Researcher: The target is the ferrous iron transporter FeoA-like domain-containing protein from Eubacteriales: MTHIVQLTELKRGEKAVITELISFKEMRRRLQDMGMIEGTTVECVGKSPLGDPCAFLIRGAVIALRKEDAGSVMVECSD

The starting antibody Fv, numbered sequentially along its heavy (HC) and light (LC) chains, is: VH: QVQLVQSGAEVKKPGSSVKVSCKASGGTFSLSMFHWVRQAPGQGLEWIGRIMIKSNLINYNQKFKGRATITADKSTSTAYMELSSLRSEDTAVYYCARIAQIPEEVSEYWGQGTLVTVSS VL: QIQLTQSPSSLSASVGDRVTITCSASSSVQNMYWYQQKPGKAPKAWIYYASNLASGVPSRFSGSGSGTDYTLTISSLQPEDFATYYCQQRLSYPFTFGGGTKVEIK

A model of the two together, with the target as the first chain:
Amino acid sequence: MTHIVQLTELKRGEKAVITELISFKEMRRRLQDMGMIEGTTVECVGKSPLGDPCAFLIRGAVIALRKEDAGSVMVECSD
Amino acid sequence: QVQLVQSGAEVKKPGSSVKVSCKASGGTFSLSMFHWVRQAPGQGLEWIGRIMIKSNLINYNQKFKGRATITADKSTSTAYMELSSLRSEDTAVYYCARIAQIPEEVSEYWGQGTLVTVSS
Amino acid sequence: QIQLTQSPSSLSASVGDRVTITCSASSSVQNMYWYQQKPGKAPKAWIYYASNLASGVPSRFSGSGSGTDYTLTISSLQPEDFATYYCQQRLSYPFTFGGGTKVEIK
């Protein structure tokens, strides 16, 4: 079984597939340039001591994203 | 310029199958997501399923799971939807819709539709 | 599955009128998508993410809402706006459409 959540809802070690970017303009372009493309697998690899930003593994690179940026990325994950 | 051209109308008997094609031009096929949606005469829109080309991740409306098969062929830039065990209530126009990622906006394009008529 | 209820199912209005179409979800959705469909034609994407107009959509159209309740508004109805409008959610499988709102110019 699978469901769609915001990227910010992934816990450390959880993987998901990007289904949609709900952002526009420069933020959308920046996310796409980092590899946040529909169909791409992403993993939450950690969170900063303050809980924001969070680190995500995507296409072999670790990217730090703040909650507001990550919240615009929808992902499909397994229960 | 993105265009989607669907296969032509079909008349089918109950119990048979139909395979509708959706040939895409323009944009990058491997970065696209294709939805299949149908519309019975005089009725609203009904989602059948979706394929994400890059990951080959496919989701079906449970109503059609077991009868619908969604596939794609990257070499011909063509998405397909096959519906088996056809019934008269499957008479509808079948649409493909392509969602492509481009910088700064979401692009969504629809094919012209394929009328499938199921009659005995 | 999430049911979308559109109101009204049909309406008739004069050129220049303000028209409001509602879409109510059976449970909270994060975004709403809107489509315009004219007779004999494929649907066209009209509004994304509740409030963002698709390319080429006239500025007289707007969308709003959150949670379960969403609206599409035409500030000054034009003859070319007669069509059926559908809402769609893409949060929960199966993705679902509202039943449609037919807008007639009279």
């Amino acid at each position: 079984m699978t469901h769609i959540v915001q990227l910010t809802e992934l816990k450390r070690g959880e993987k998901a597939v990007i289904t949609e970017l709900i952002s526009f303009k420069e933020m959308r372009r920046r996310l796409q340039d980092m590899g946040m493309i529909e169909g791409t697998t992403v993993e939450c690899v950690g969170k900063s001591p303050l809980g924001d930003p969070c680190a995500f593994l995507i296409r072999g690179a670790v990217i730090a994203l703040r909650k507001e940026d990550a919240g615009s990325v929808m992902v499909e994950c397994s229960d | 310029q993105v265009q989607l051209v669907q296969s032509g109308a079909e008349v089918k008997k109950p119990g048979s199958s139909v395979k509708v094609s959706c040939k895409a031009s323009g944009g990058t096929f491997s970065l696209s997501m294709f939805h299949w949606v149908r519309q019975a005469p005089g009725q609203g829109l009904e989602w059948i399923g979706r394929i994400m080309i890059k990951s080959n991740l496919i989701n079906y409306n449970q109503k059609f799971k077991g009868r619908a098969t969604i596939t794609a062929d990257k070499s011909t830039s063509t998405a397909y939807m096959e519906l088996s065990s056809l019934r008269s209530e499957d008479t509808a126009v079948y649409y493909c819709a392509r969602i492509a990622q481009i910088p700064e906006e979401v692009s969504e394009y629809w094919g012209q539709g394929t009328l499938v008529t199921v009659s005995s | 599955q999430i049911q979308l209820t559109q109101s009204p199912s049909s309406l008739s209005a004069s050129v220049g009128d303000r028209v409001t179409i509602t879409c109510s979800a059976s449970s909270s959705v994060q975004n709403m998508y809107w489509y315009q469909q004219k007779p004999g034609k494929a649907p066209k994407a009209w509004i994304y993410y509740a409030s963002n107009l698709a390319s080429g959509v006239p500025s007289r159209f707007s969308g709003s809402g959150s949670g379960t309740d969403y609206t599409l508004t035409i500030s000054s109805l034009q003859p070319e706006d007669f069509a059926t409008y559908y809402c769609q959610q893409r949060l929960s499988y199966p993705f679902t459409f509202g039943g449609g709102t037919k807008v007639e110019i009279k």

Modeller: All structures and binding outcomes here are computed, not measured.

Researcher: Does F to Y at LC position 95 weaken the interaction?

Modeller: Yes, it is predicted to. This CDR-L3 phenylalanine rests against target I4, and with tyrosine the complex cannot be placed reliably. The added hydroxyl may suit that hydrophobic contact poorly. The start remains our reference.

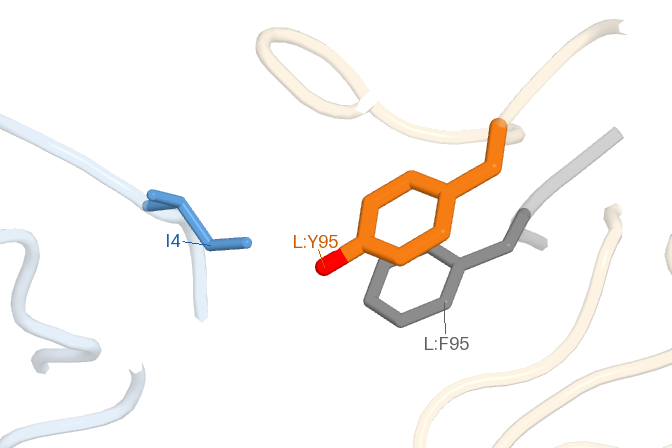
F to Y at LC position 95 beside target I4, with the old side chain gray, the new one orange and the target blue. Dashes in these pictures mark polar contacts in a single prediction; the text follows the consensus of the predictions, so the two can differ.

Researcher: Would I to L at HC position 99, with L to F at LC position 91, be worth keeping?

Modeller: Not especially; predicted binding barely changes. Position 99 only grazes target E38 either way, while position 91 still brushes target I4 but leaves M74. Such marginal contacts may explain the tolerance. The reference stands.

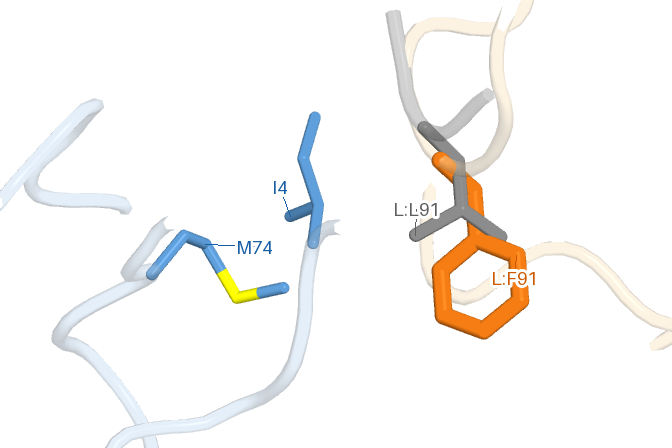
L to F at LC position 91, near target I4 and M74.

Researcher: What is your verdict on M to I at HC position 52?

Modeller: Favourable; modelled binding goes up, making this the reference. Both CDR-H2 side chains lie against target T19, but the branched, less flexible isoleucine may fit that strand better. Elsewhere, HC E104 gains a backbone hydrogen bond with target K25 and replaces HC P103 against target R29.

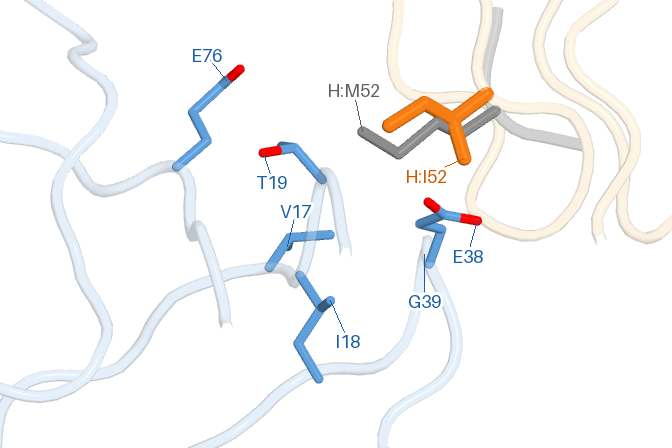
M to I at HC position 52, with target V17, T19 and E38.

Researcher: Should R to K at HC position 50, plus S to D at HC position 55, bind worse than the reference?

Modeller: Yes, far worse in the prediction, so both are dropped. In CDR-H2, R50 forms a salt bridge with target E76 and S55 sits against target G39; the variant has no dependable binding arrangement. Lysine may miss arginine's geometry, or aspartate may be awkward so near the target's backbone.

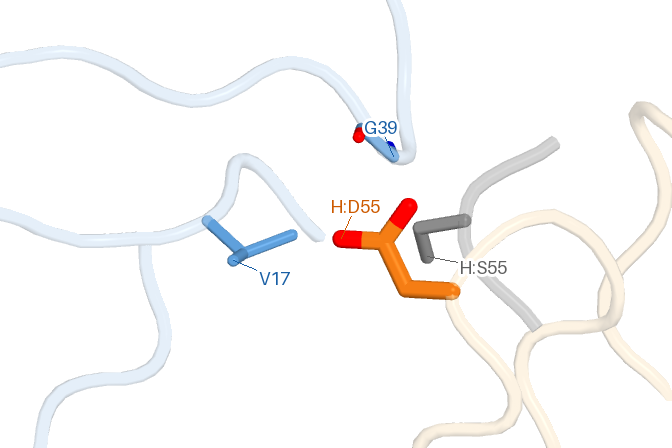
S to D at HC position 55, near target V17 and G39.

Researcher: Rate R to T at HC position 50 with K to T at HC position 54: helps, hurts or neutral?

Modeller: Hurts predicted binding badly, and neither is kept. The reference has the bridge to target E76, plus HC K54 against target G39 and T40, whereas the variant's placement is uncertain. Both rounds replacing HC R50 fare badly, suggesting the bridge matters, though neither isolates it.

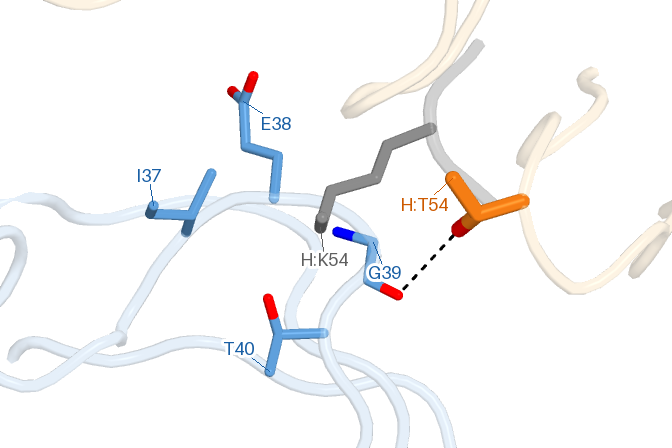
K to T at HC position 54, near target G39 and T40.

Researcher: Which way, if any, would E to V at HC position 104 and R to S at LC position 90 move binding?

Modeller: Downward in the model, so the reference holds. Valine in CDR-H3 still touches target R29 and gains a backbone hydrogen bond to Q32, but loses the R29 salt bridge and K25 contacts. LC position 90 trades a faint touch on target I4 for a hydrogen bond to E20, while LC Y49 loses its own. The missing charge pair may contribute.

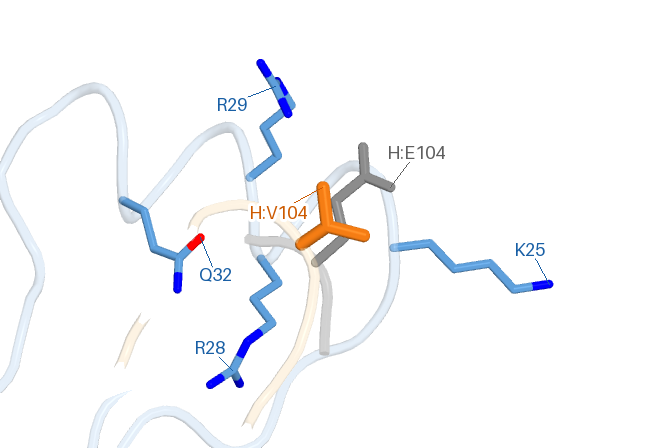
E to V at HC position 104, with target K25, R29 and Q32.

Researcher: Does Q to K at HC position 101, with P to N at HC position 103, weaken the interaction?

Modeller: Yes, the predicted loss is large, and both are discarded. In CDR-H3, Q101 hydrogen-bonds to target E38 and P103 skims target Q32. The variant yields no trustworthy structure of the complex. Lysine may fit poorly, or removing proline may loosen the loop.

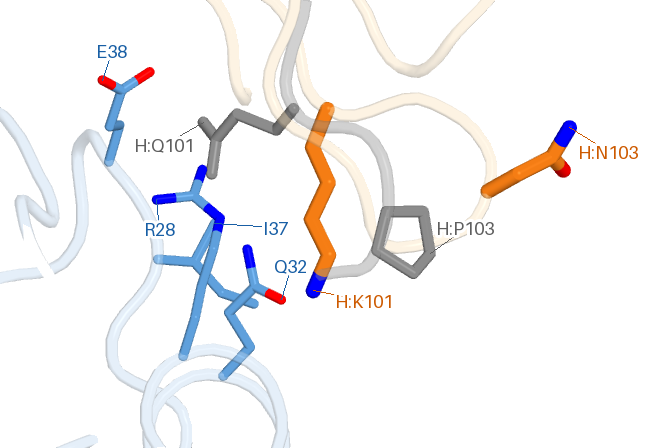
Q to K at HC position 101 and P to N at HC position 103, near target Q32 and E38.

Researcher: Would K to L at HC position 54 and Q to I at LC position 30 be worth adopting?

Modeller: Yes, computed binding improves, and this becomes the reference. Leucine keeps the contact with target G39 but gives up T40. Isoleucine in CDR-L1 retains target Q6 and adds M74. Hydrophobic packing plausibly outweighs HC E104 losing target K25, though neither substitution can be credited alone.

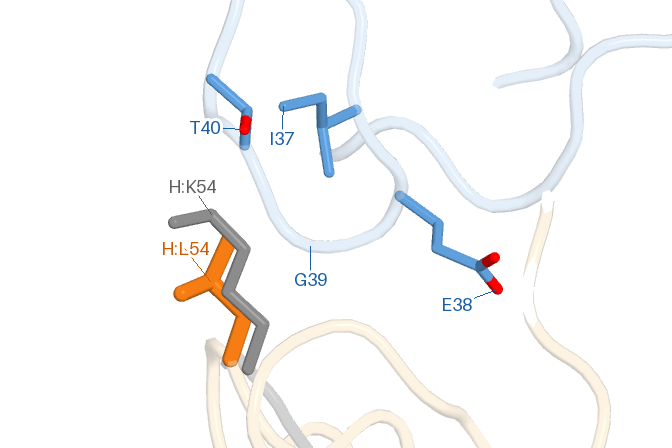
K to L at HC position 54, beside target I37 through T40.

Researcher: How do you judge Y to R at LC position 48 with L to V at LC position 91?

Modeller: Unfavourable; predicted binding goes down, leaving the reference unchanged. Framework position 48 loses a slight touch on target F24, and the shorter valine grazes target I4 but no longer M74. These faint contacts do not readily explain the decline.

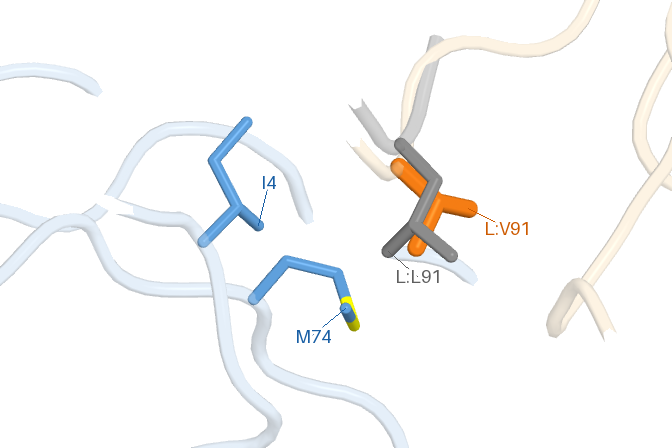
L to V at LC position 91, near target I4 and M74.

Researcher: Should A to Y at HC position 100, with N to H at LC position 52, bind worse?

Modeller: No, it is expected to roughly match the reference, which stays. Neither residue at HC position 100 engages the target consistently, and histidine in CDR-L2 lies against target F24 as asparagine does. LC Y49 loses its hydrogen bond to target E20 without evident net cost.

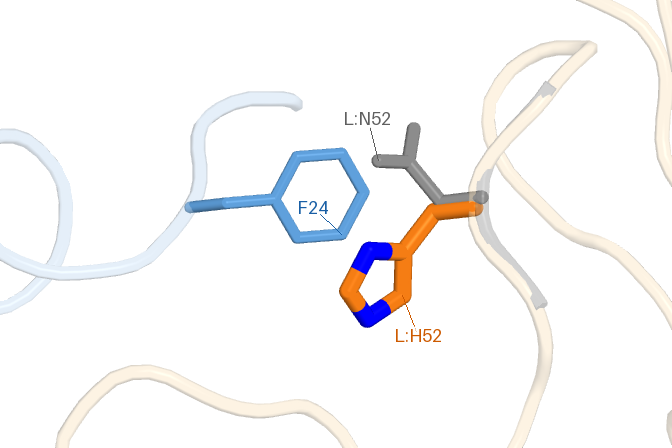
N to H at LC position 52, beside target F24.

Researcher: How would you rate E to K at HC position 105 plus N to I at LC position 31?

Modeller: Neutral for predicted binding, so the pair is not adopted. HC position 105 goes from grazing target R28 to a backbone hydrogen bond with it. LC position 31 goes from brushing target I22 to nestling against I22 and M74. The added contacts leave the flat result unexplained.

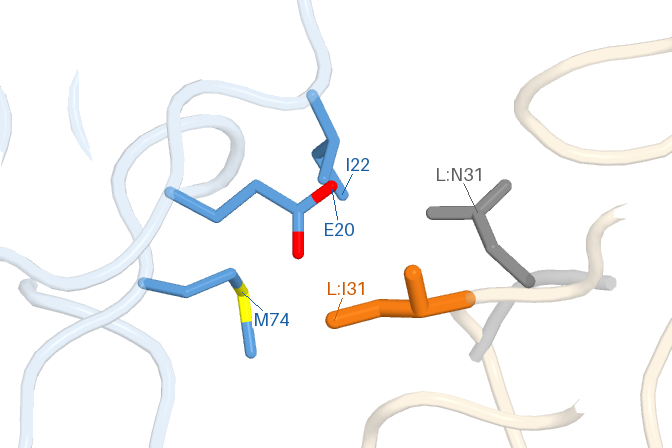
N to I at LC position 31, near target I22 and M74.

Researcher: In what direction would E to D at HC position 104 and Y to L at LC position 48 move binding?

Modeller: Neither; modelled binding stays put, as does the reference. Aspartate preserves the salt bridge with target R29, and leucine loses only a glancing contact with target F24. Set against the valine round, this suggests charge matters more than length at HC position 104.

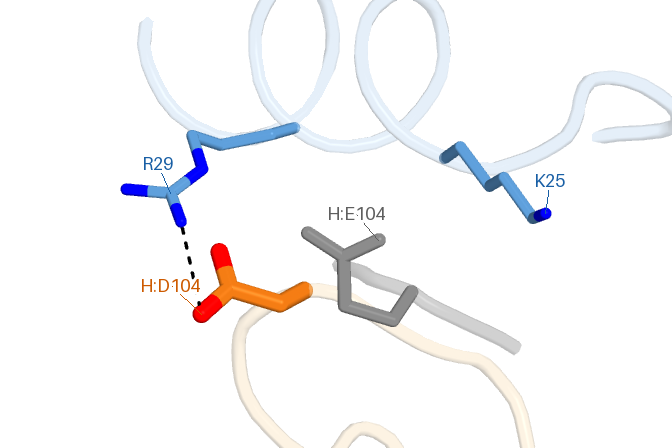
E to D at HC position 104, with target K25 and R29.

Researcher: Does L to K at HC position 57, with Y to I at LC position 49, weaken binding?

Modeller: Yes, according to the prediction, so neither carries forward. Lysine keeps contact with target V17 and E76 and adds a salt bridge to E76. Isoleucine meets target I22 and F24 but cannot make tyrosine's hydrogen bonds to target E20 and the L21 backbone. That loss may outweigh the gains.

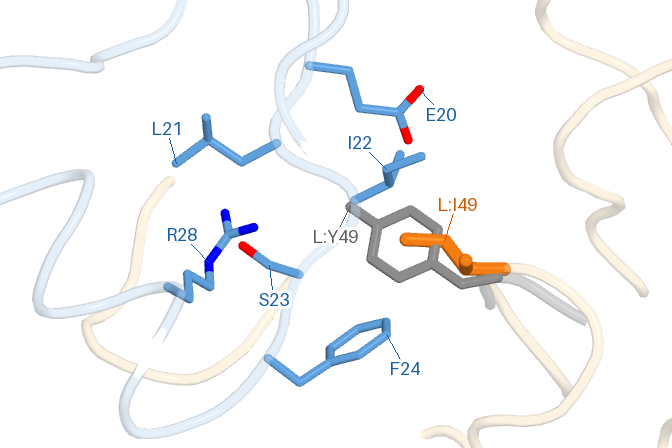
Y to I at LC position 49, with target E20, L21, I22 and F24.

Researcher: Are A to N at HC position 100 and Q to F at HC position 101 worth keeping?

Modeller: No, predicted binding declines. Asparagine just reaches target R28, while phenylalanine lies against target I37 and E38, with backbone hydrogen bonds to R28 and Q32. However, HC M33 loses target E38, and LC Y49 its bond to target E20. The bulky ring may disturb its neighbours.

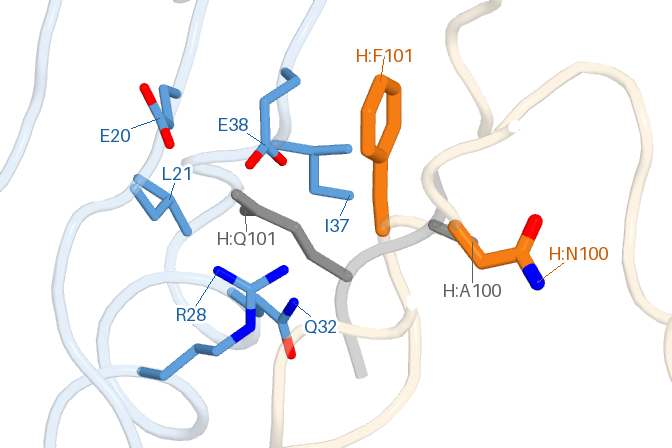
A to N at HC position 100 and Q to F at HC position 101, near target R28, Q32, I37 and E38.

Researcher: What verdict would you give M to T at HC position 33 with N to I at LC position 31?

Modeller: Favourable; computed binding rises, and both are kept. In CDR-H1, threonine replaces methionine's packing against target E38 with a hydrogen bond, which suits a carboxylate. Isoleucine again covers target I22 and M74, and HC Q101 gains target I37. Isoleucine's earlier neutral round hints that threonine contributes, but its different partner there prevents a clean comparison.

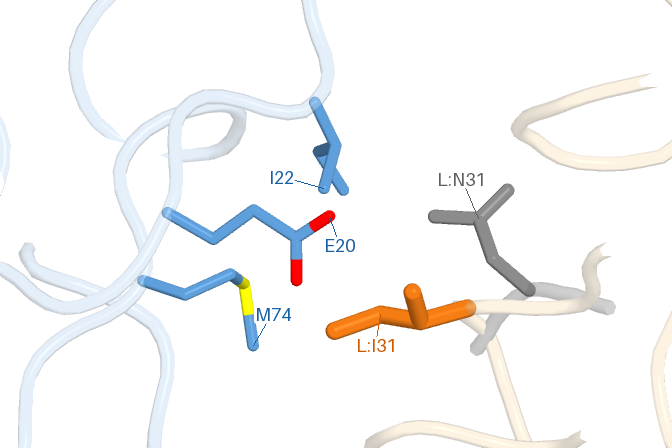
N to I at LC position 31, with target E20, I22 and M74.

Researcher: Which design ranks highest overall?

Modeller: This reference, predicted to bind far better than the start, with a confidently modelled interface. It carries HC T33, I52 and L54, and LC I30 and I31: VH: QVQLVQSGAEVKKPGSSVKVSCKASGGTFSLSTFHWVRQAPGQGLEWIGRIIILSNLINYNQKFKGRATITADKSTSTAYMELSSLRSEDTAVYYCARIAQIPEEVSEYWGQGTLVTVSS VL: QIQLTQSPSSLSASVGDRVTITCSASSSVIIMYWYQQKPGKAPKAWIYYASNLASGVPSRFSGSGSGTDYTLTISSLQPEDFATYYCQQRLSYPFTFGGGTKVEIK

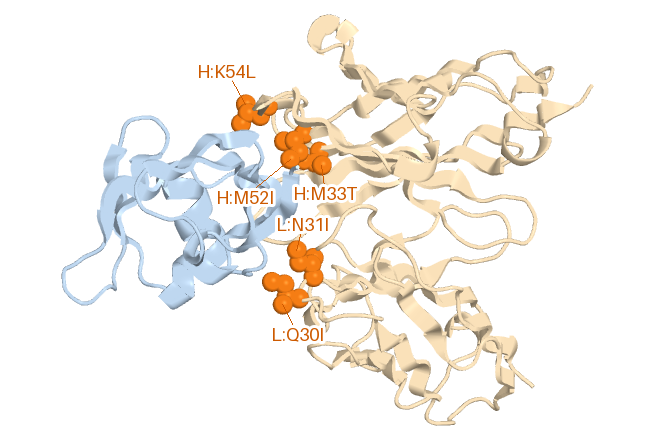
The final complex, with the target pale blue, the binder pale orange and side chains differing from the start as orange spheres.

Researcher: What does this target want from a binder?

Modeller: The predictions favour polar partners for its glutamates: HC R50, HC N59 and LC Y93 for target E76, LC Y33 and Y49 for target E20, and HC T33 and Q101 around target E38. They favour hydrophobic side chains nearby: HC I52, L54 and L57 over target T19, G39 and V17, LC I30 and I31 around target M74, and LC F95 on target I4. An acidic residue seems to suit HC position 104, near target R29.

They disfavour tyrosine at LC position 95. Less certainly, since the substitutions come in pairs, they also disfavour replacing HC R50, HC Q101 or LC Y49.